Notes on a minibinder against a Hyphomicrobiales integrase

The target is an integrase from Hyphomicrobiales; the sequence used here may be only one domain of it. The binder is a 93-residue minibinder. Replacements are tried on the parent sequence, and a variant becomes the new parent only when its predicted binding improves. Structures and outcomes here are all computed; nothing has been measured.

Target sequence: MYDRAAIMKAAHRYAQTYKGRQWSYVYLLKHGLKKAWAEAKEGLTAQERRAAFIRDEIDALQFKTLRYDTITMRRRLETELASIAA
Starting binder sequence: SSLERIWEKLEELPDILGDEEEIIERVKRILEANLENEGSAEERKEVIEELLELLAEATREFPDNLRFIEAFEYLVEVDEEVDEIIEEEARRS

Predicted starting complex, target first:
């Protein structure tokens, strides 16, 4: 679910950005880690909302008229959903 | 005591690090160097900060190593516990 290596890399990027000021590297790394975790949790929540929206759109395809290409629309929505929910 | 529990948590670091023998040896040397200290909260804090510096370097050099990541995150929690102890002692003084 969470990519801990990516989170730690983001924390180090934060610490590198602000190094050389009055704050020690460890201090910056601790704060960068908390920031990176918060962003990861917010992003996961956004992905969950997107997945729910896509599932609703797929369910709605059964009510589309013959004017729409629902087979292609379903295929694209299901592909995006698999990339998020996997 | 709370400080004795802190030290016990620091002694768990080698187990968390698993088979990372070089960094485990460094951790053990830091802990052994401080066995004869008075064991005050401030002394524990200094040991924790030295360990954090070591693990920060390890996660920078080997950013995909989950053992180093887990050890660093564990130690951050221990560091926060010691900060709470220091703050409580300051209120009693």
């Amino acid at each position: 679910m969470y990519d801990r290596a990516a989170i730690m890399k983001a924390a180090h990027r934060y610490a590198q950005t602000y190094k050389g000021r009055q704050w020690s590297y460890v201090y910056l790394l601790k704060h960068g880690l908390k920031k990176a975790w918060a962003e990861a949790k917010e992003g996961l929540t956004a992905q969950e909302r997107r997945a729910a929206f896509i599932r609703d759109e797929i369910d709605a395809l059964q009510f589309k008229t013959l004017r729409y290409d629902t087979i292609t629309m379903r295929r694209r929505l299901e592909t995006e959903l698999a990339s998020i929910a996997a | 005591s709370s400080l004795e529990r802190i030290w016990e948590k620091l002694e768990e670091l080698p187990d968390i690090l698993g088979d990372e023998e070089e960094i485990i040896e460094r951790v053990k040397r830091i802990l052994e160097a401080n066995l004869e200290n008075e064991g005050s909260a401030e002394e524990r804090k200094e040991v924790i900060e030295e360990l954090l510096e070591l693990l920060a370097e390890a996660t920078r050099e080997f950013p995909d190593n989950l053992r180093f990541i887990e050890a660093f995150e564990y130690l951050v929690e221990v560091d926060e516990e010691v900060d709470e102890i220091i703050e409580e002692e300051a209120r009693r003084s």

The target site lies entirely on helices. It combines a greasy strip (A5, M8, V26, L29, L33, W37) with many basic residues (R4, K9, K30, K34) and the polar H12, Q16 and Y25. The binder covers it with its helices 3 and 4 and the loop between them. In helix 3, binder L52 and E53 lie against target V26, while T59 and R60 meet H12. In helix 4, I69 and F72 fill the greasy strip, and E70, E73, D79 and E80 pair with basic residues.

The first variant is L66→R/E73→Y. Both residues are on binder helix 4: L66 only grazes target R4, while E73 forms a salt bridge with R4 and a hydrogen bond with W37. Predicted affinity decreases sharply. R66 finds no lasting contact, and Y73 keeps the W37 hydrogen bond and rests on L33 and W37, but the salt bridge is gone. Losing a negative charge beside R4 probably contributes.

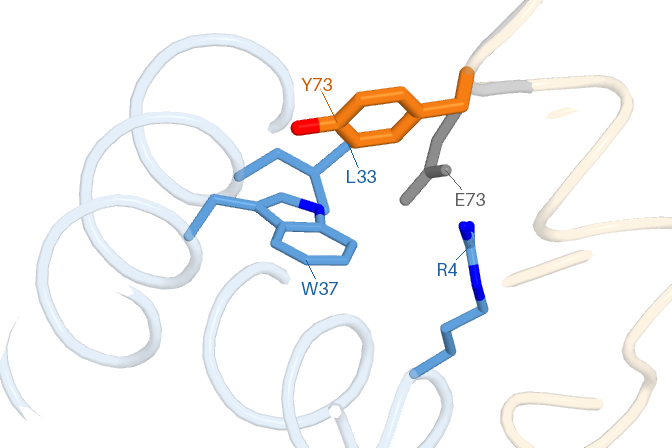
Close-up of E73→Y with target R4, L33 and W37; the old side chain is gray, the new one orange and the target blue. Dashes in these pictures mark polar contacts in a single prediction; a bond that most other predictions lack is treated as absent in the text.

Next comes L52→D/I69→L. Binder L52 covers target V26 from helix 3, and I69 on helix 4 sits against R4, A5 and M8. Predicted binding is far weaker. D52 gains a salt bridge with K30, and L69 keeps R4 and M8 but loses A5. A charged group against greasy V26 is a plausible cost, one the new salt bridge does not appear to repay.

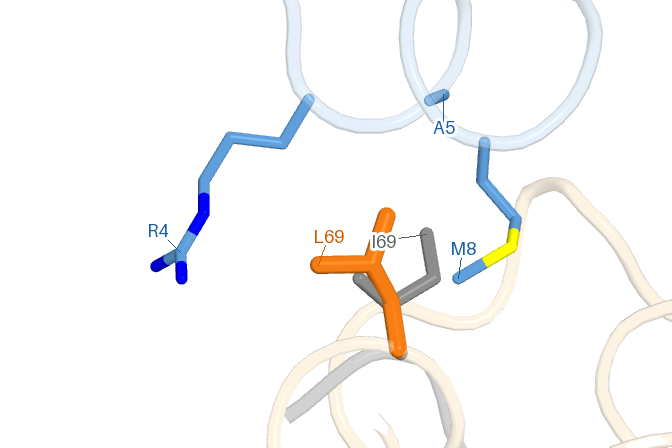
Close-up of I69→L with target R4, A5 and M8.

A56→V/T59→S stays on helix 3. Binder A56 sits lightly near target H12, V26 and L29; T59 touches M8 and hydrogen-bonds to H12. The variant falls far below the parent sequence in predicted affinity. The model gives no trustworthy placement for either new residue, so contacts cannot explain the drop. V56 is bulkier than alanine, and crowding is one possibility.

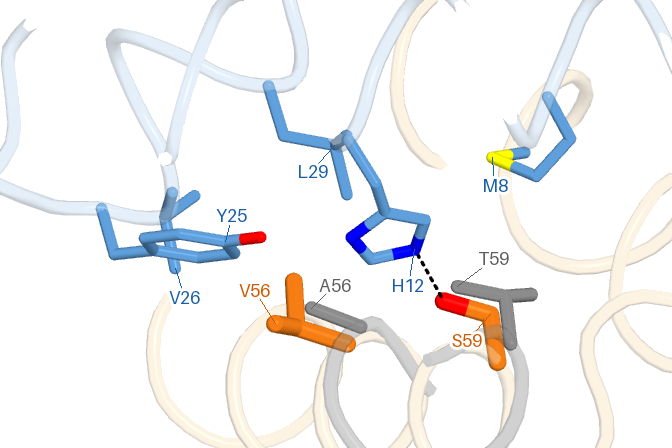
Close-up of A56→V and T59→S with target M8, H12, Y25, V26 and L29.

R60→Q/D79→Q removes two charges. Binder R60, late in helix 3, lies on target H12 and hydrogen-bonds to it through its own backbone; D79 on helix 4 forms a salt bridge with K30. Predicted affinity is essentially unchanged, and the parent sequence stays. Q60 repeats both H12 contacts, and Q79 replaces the salt bridge with a hydrogen bond to K30. A polar side chain seems able to stand in at these two places, at least in this pairing.

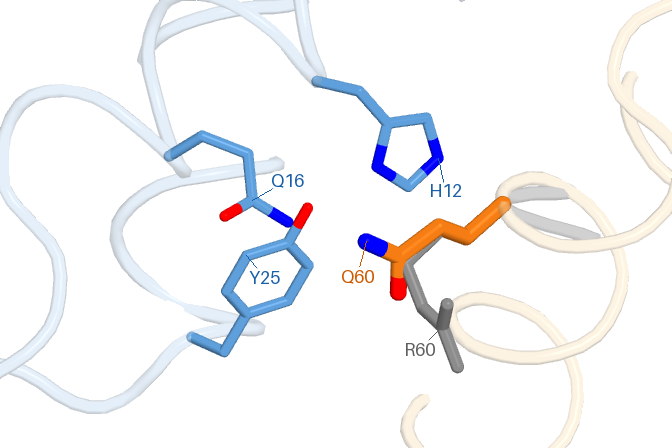
Close-up of R60→Q with target H12, Q16 and Y25.

E53→D/E73→Q follows. Binder E53 lies against target V26, and E73 holds R4 by a salt bridge and W37 by a hydrogen bond. Predicted binding is weaker. The shorter D53 hardly reaches V26, while Q73 rests on L33 and W37 without either polar link. The missing charge opposite R4 is a likely factor, though the two replacements cannot be separated.

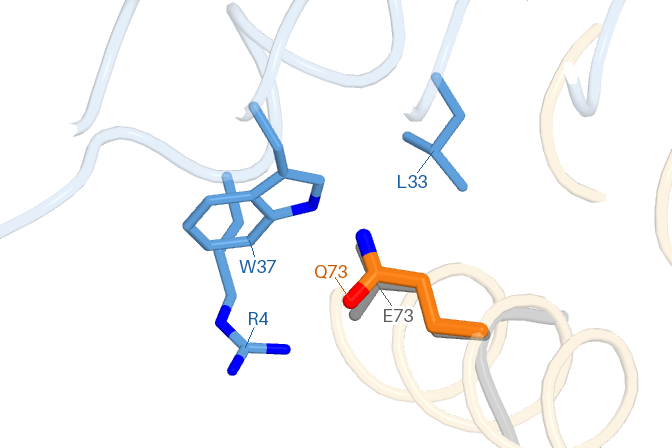
Close-up of E73→Q with target R4, L33 and W37.

L52→K/E70→R/F72→Y changes three contact residues. Binder L52 covers target V26, E70 forms a salt bridge with R4, and F72 is buried among M8, L29 and L33. Predicted affinity decreases by a large margin, and the model cannot place the new side chains reliably. One likely problem is charge: R70 would set a positive group near positive R4.

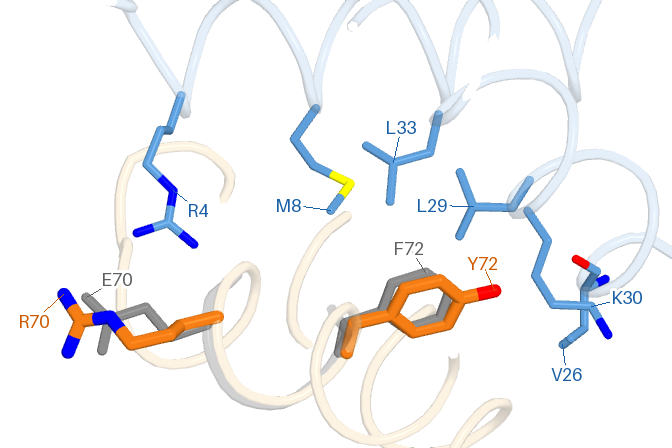
Close-up of F72→Y and E70→R, laid onto the earlier design's pose, with target R4, M8, V26, L29, K30 and L33.

L52→F/A56→S/D64→Y spans helix 3 and the loop. Binder L52 lies on target V26, A56 makes only light contact with H12, V26 and L29, and D64 forms a salt bridge with K9. The variant is predicted to bind more weakly. F52 reaches both V26 and K30, S56 stays lightly placed, and nearby E49 gains a salt bridge with K30, but Y64 holds nothing steadily. Loss of the K9 salt bridge may outweigh the gains.

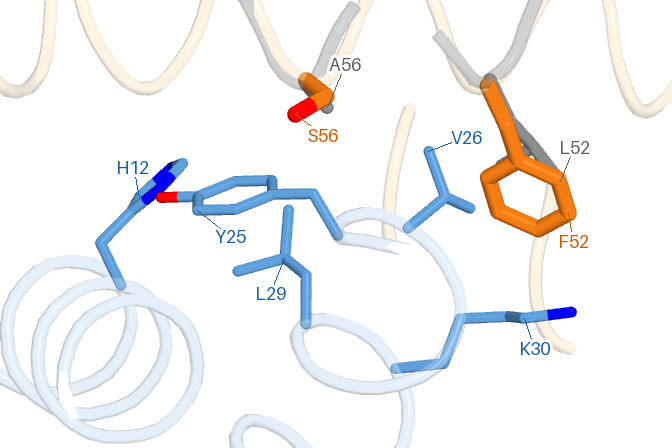
Close-up of A56→S and L52→F with target H12, Y25, V26, L29 and K30.

In A56→V/D79→Y/E80→G, binder A56 again starts with light contacts to target H12, V26 and L29, while D79 and E80 form salt bridges with K30 and K34. Predicted binding is much weaker, with no dependable placement for the new residues. Two negative charges facing lysines are lost at once, which probably hurts; V56 may add to the damage.

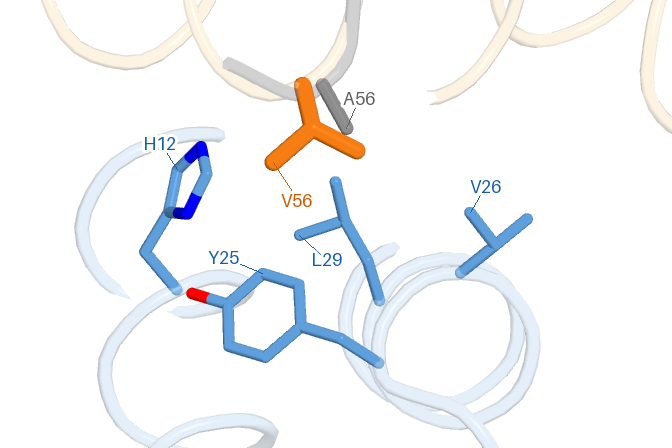
Close-up of A56→V with target H12, Y25, V26 and L29.

L52→M/V76→T is a gentler pair. Binder L52 covers target V26, and V76 on helix 4 lies against K30. Predicted affinity holds level, so the parent sequence is kept. M52 spans V26 and K30, whereas T76 only brushes K30. Methionine is greasy like leucine, which fits the lack of harm, although one replacement could be masking the other.

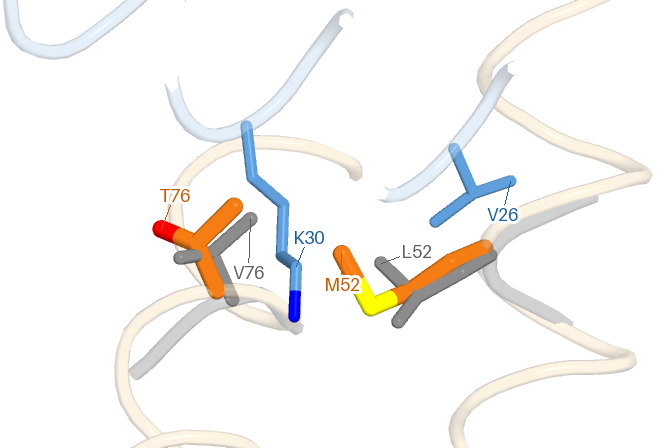
Close-up of L52→M and V76→T with target V26 and K30.

R60→Y/D64→S works around the end of helix 3. Binder R60 lies on target H12 and hydrogen-bonds to it through its backbone; D64 forms a salt bridge with K9. Predicted affinity increases, and the variant becomes the parent sequence, now carrying Y60 and S64. Y60 keeps the backbone hydrogen bond and covers both H12 and Q16, while S64 lightly touches A5 and K9. The broad aromatic ring may suit H12, but the pair shares the credit.

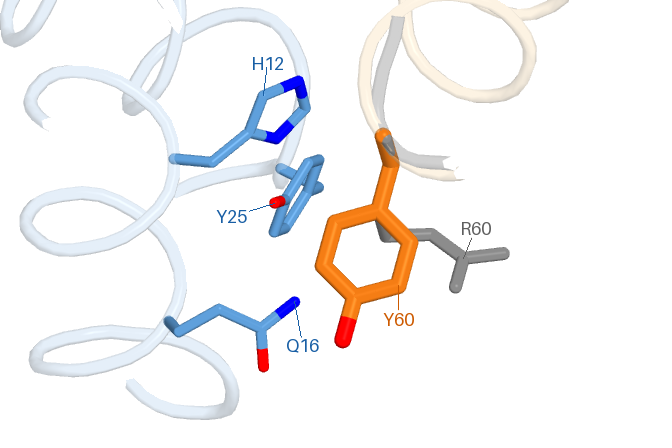
Close-up of R60→Y with target H12, Q16 and Y25.

L52→E/A56→N/Y60→N places three polar residues along helix 3 of this new parent. Binder L52 covers target V26, A56 sits lightly by H12, V26 and L29, and Y60 covers H12 and Q16. Predicted binding becomes far weaker, and none of the new residues is placed with confidence. Putting a charge where a greasy side chain met V26 is a probable contributor.

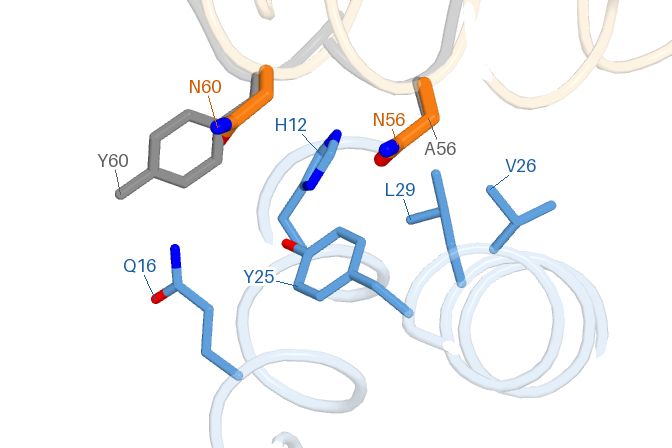
Close-up of Y60→N and A56→N with target H12, Q16, Y25, V26 and L29.

L52→M/E70→S/E80→D returns to methionine at binder position 52, which as leucine covers target V26. E70 forms a salt bridge with R4, and E80 one with K34. Predicted binding is stronger, and all three replacements enter the parent sequence. M52 reaches V26 and K30, S70 hydrogen-bonds to R4, and D80 forms salt bridges with both K30 and K34; D83 also picks up K30. The added negative charge around the lysines may help, but no single replacement is isolated.

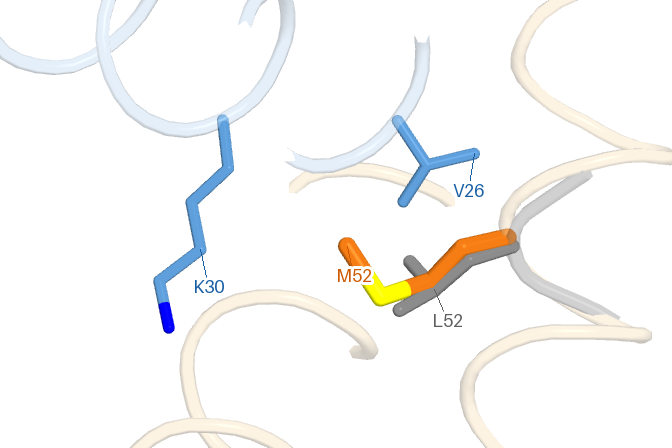
Close-up of L52→M with target V26 and K30.

D79→L/D83→K alters that acidic stretch of helix 4, where binder D79 and D83 each form a salt bridge with target K30. The outcome is a large predicted loss of affinity, without a reliable placement for either residue. K83 would bring positive charge towards positive K30, and repulsion is the likely trouble.

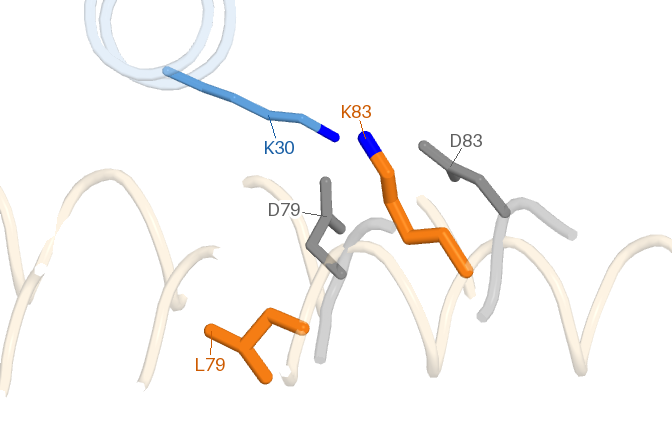
Close-up of D83→K and D79→L, laid onto the earlier design's pose, with target K30.

E53→K/F72→M/D80→K follows. Binder E53 lies against target V26, F72 is buried among M8, L29 and L33, and D80 bridges K30 and K34. Predicted affinity decreases. K53 still covers V26, M72 loses L33, and K80 holds nothing steadily; the D83 salt bridge and the E73 hydrogen bond to W37 also vanish. Reversing the charge at position 80, beside two lysines, is a plausible cause.

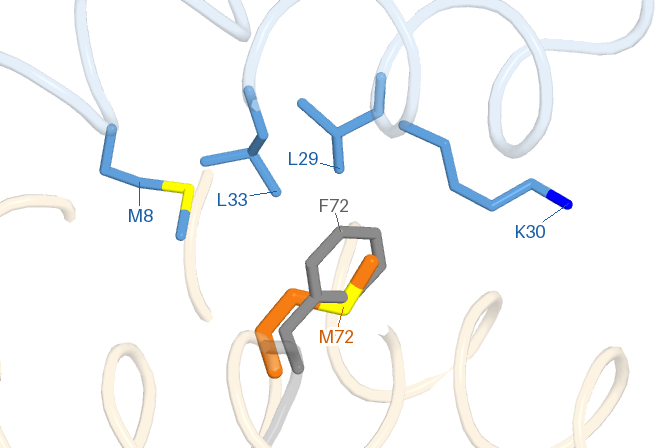
Close-up of F72→M with target M8, L29, K30 and L33.

A56→P/F72→G touches both helices. Binder A56 lightly contacts target H12 and L29, and F72 fills the space between M8, L29 and L33. The variant is predicted to bind far more weakly, and neither residue is confidently placed. G72 has no side chain to fill that greasy space, and proline commonly disrupts helices; either could be responsible.

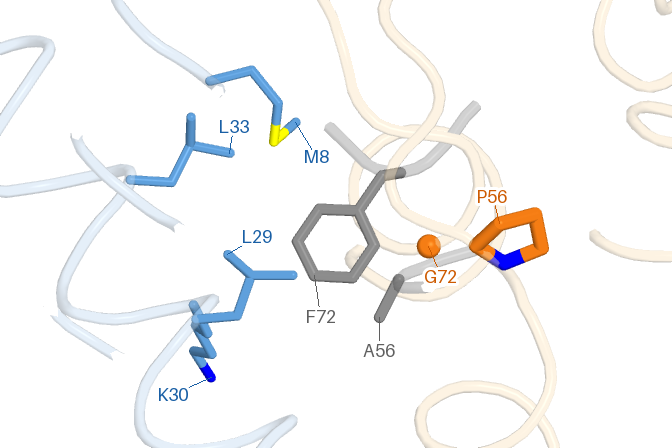
Close-up of F72→G and A56→P, laid onto the earlier design's pose, with target M8, L29, K30 and L33.

S64→T/S70→A is a small change. Binder S64 lightly touches target A5, and S70 hydrogen-bonds to R4. Predicted binding is weaker. T64 behaves much as serine did, and A70 only grazes R4, although I69 gains A5. Alanine cannot make a side-chain hydrogen bond, which probably matters here.

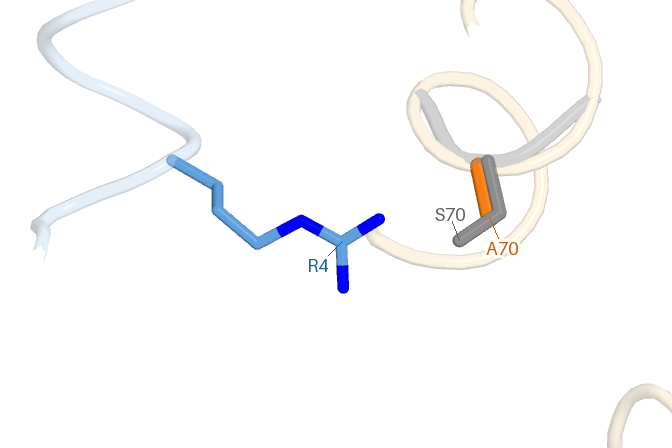
Close-up of S70→A with target R4.

Y60→S/D80→Q trims two contacts. Binder Y60 covers target H12 and hydrogen-bonds to it through its backbone, while D80 forms salt bridges with K30 and K34. Predicted affinity decreases. S60 hardly meets H12, Q80 only grazes K34, and D83 loses K30. A smaller side chain at one end and a missing charge at the other both fit the result.

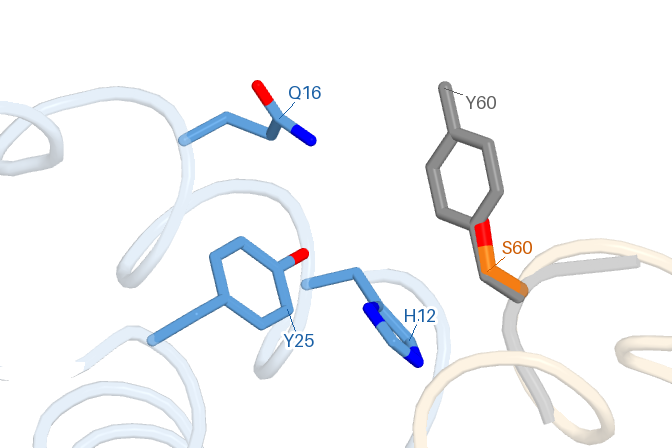
Close-up of Y60→S with target H12, Q16 and Y25.

E49→G/F72→Y/E73→D is next. Binder E49 grazes target V26, F72 lies among M8, L29 and L33, and E73 forms a salt bridge with R4 and a hydrogen bond with W37. Predicted binding is much weaker. Y72 keeps all three contacts and D73 keeps R4, but the W37 hydrogen bond is lost and G49 touches nothing steadily. These modest contact changes do not fully explain so large a drop.

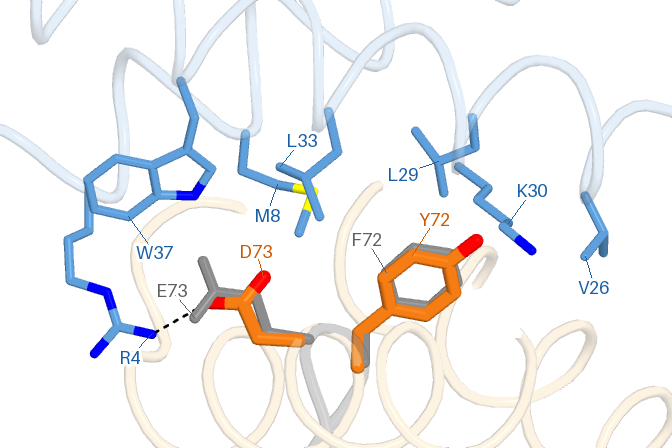
Close-up of F72→Y and E73→D with target R4, M8, V26, L29, K30, L33 and W37.

The best design is therefore the parent sequence with M52, Y60, S64, S70 and D80. It is predicted to bind far better than the starting design, through a confidently modelled interface.

Final binder sequence: SSLERIWEKLEELPDILGDEEEIIERVKRILEANLENEGSAEERKEVIEELMELLAEATYEFPSNLRFISAFEYLVEVDDEVDEIIEEEARRS

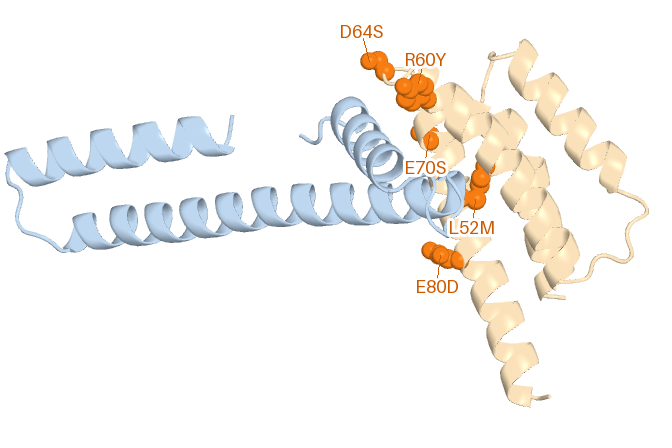
The whole final complex, with the target pale blue, the binder pale orange and the side chains that differ from the start shown as orange spheres.

The predictions favor a binder that matches this target's mix of grease and positive charge. Binder position 52 wants a greasy, flexible side chain over target V26: methionine does well, while aspartate, lysine and glutamate all appear in variants that fall far behind. Position 72 favors phenylalanine among M8, L29 and L33; tyrosine, methionine and glycine all occur in weaker variants. Position 56 is best left as small alanine, since valine, serine, asparagine and proline each accompany a loss.

Near H12, tyrosine at position 60 is favored over asparagine or serine, though glutamine in place of the original arginine costs nothing visible. Glutamate at position 73 serves R4 and W37 together, and tyrosine, glutamine and aspartate all come with losses. At position 70, serine's hydrogen bond to R4 looks useful, alanine looks poorer, and arginine is a risk.

Facing K30 and K34, positions 79, 80 and 83 favor acids. Glutamine is tolerated at 79 in one pairing, but lysine at 80 or 83 is best avoided. Because every variant combines replacements, these are leanings for each position, not isolated effects.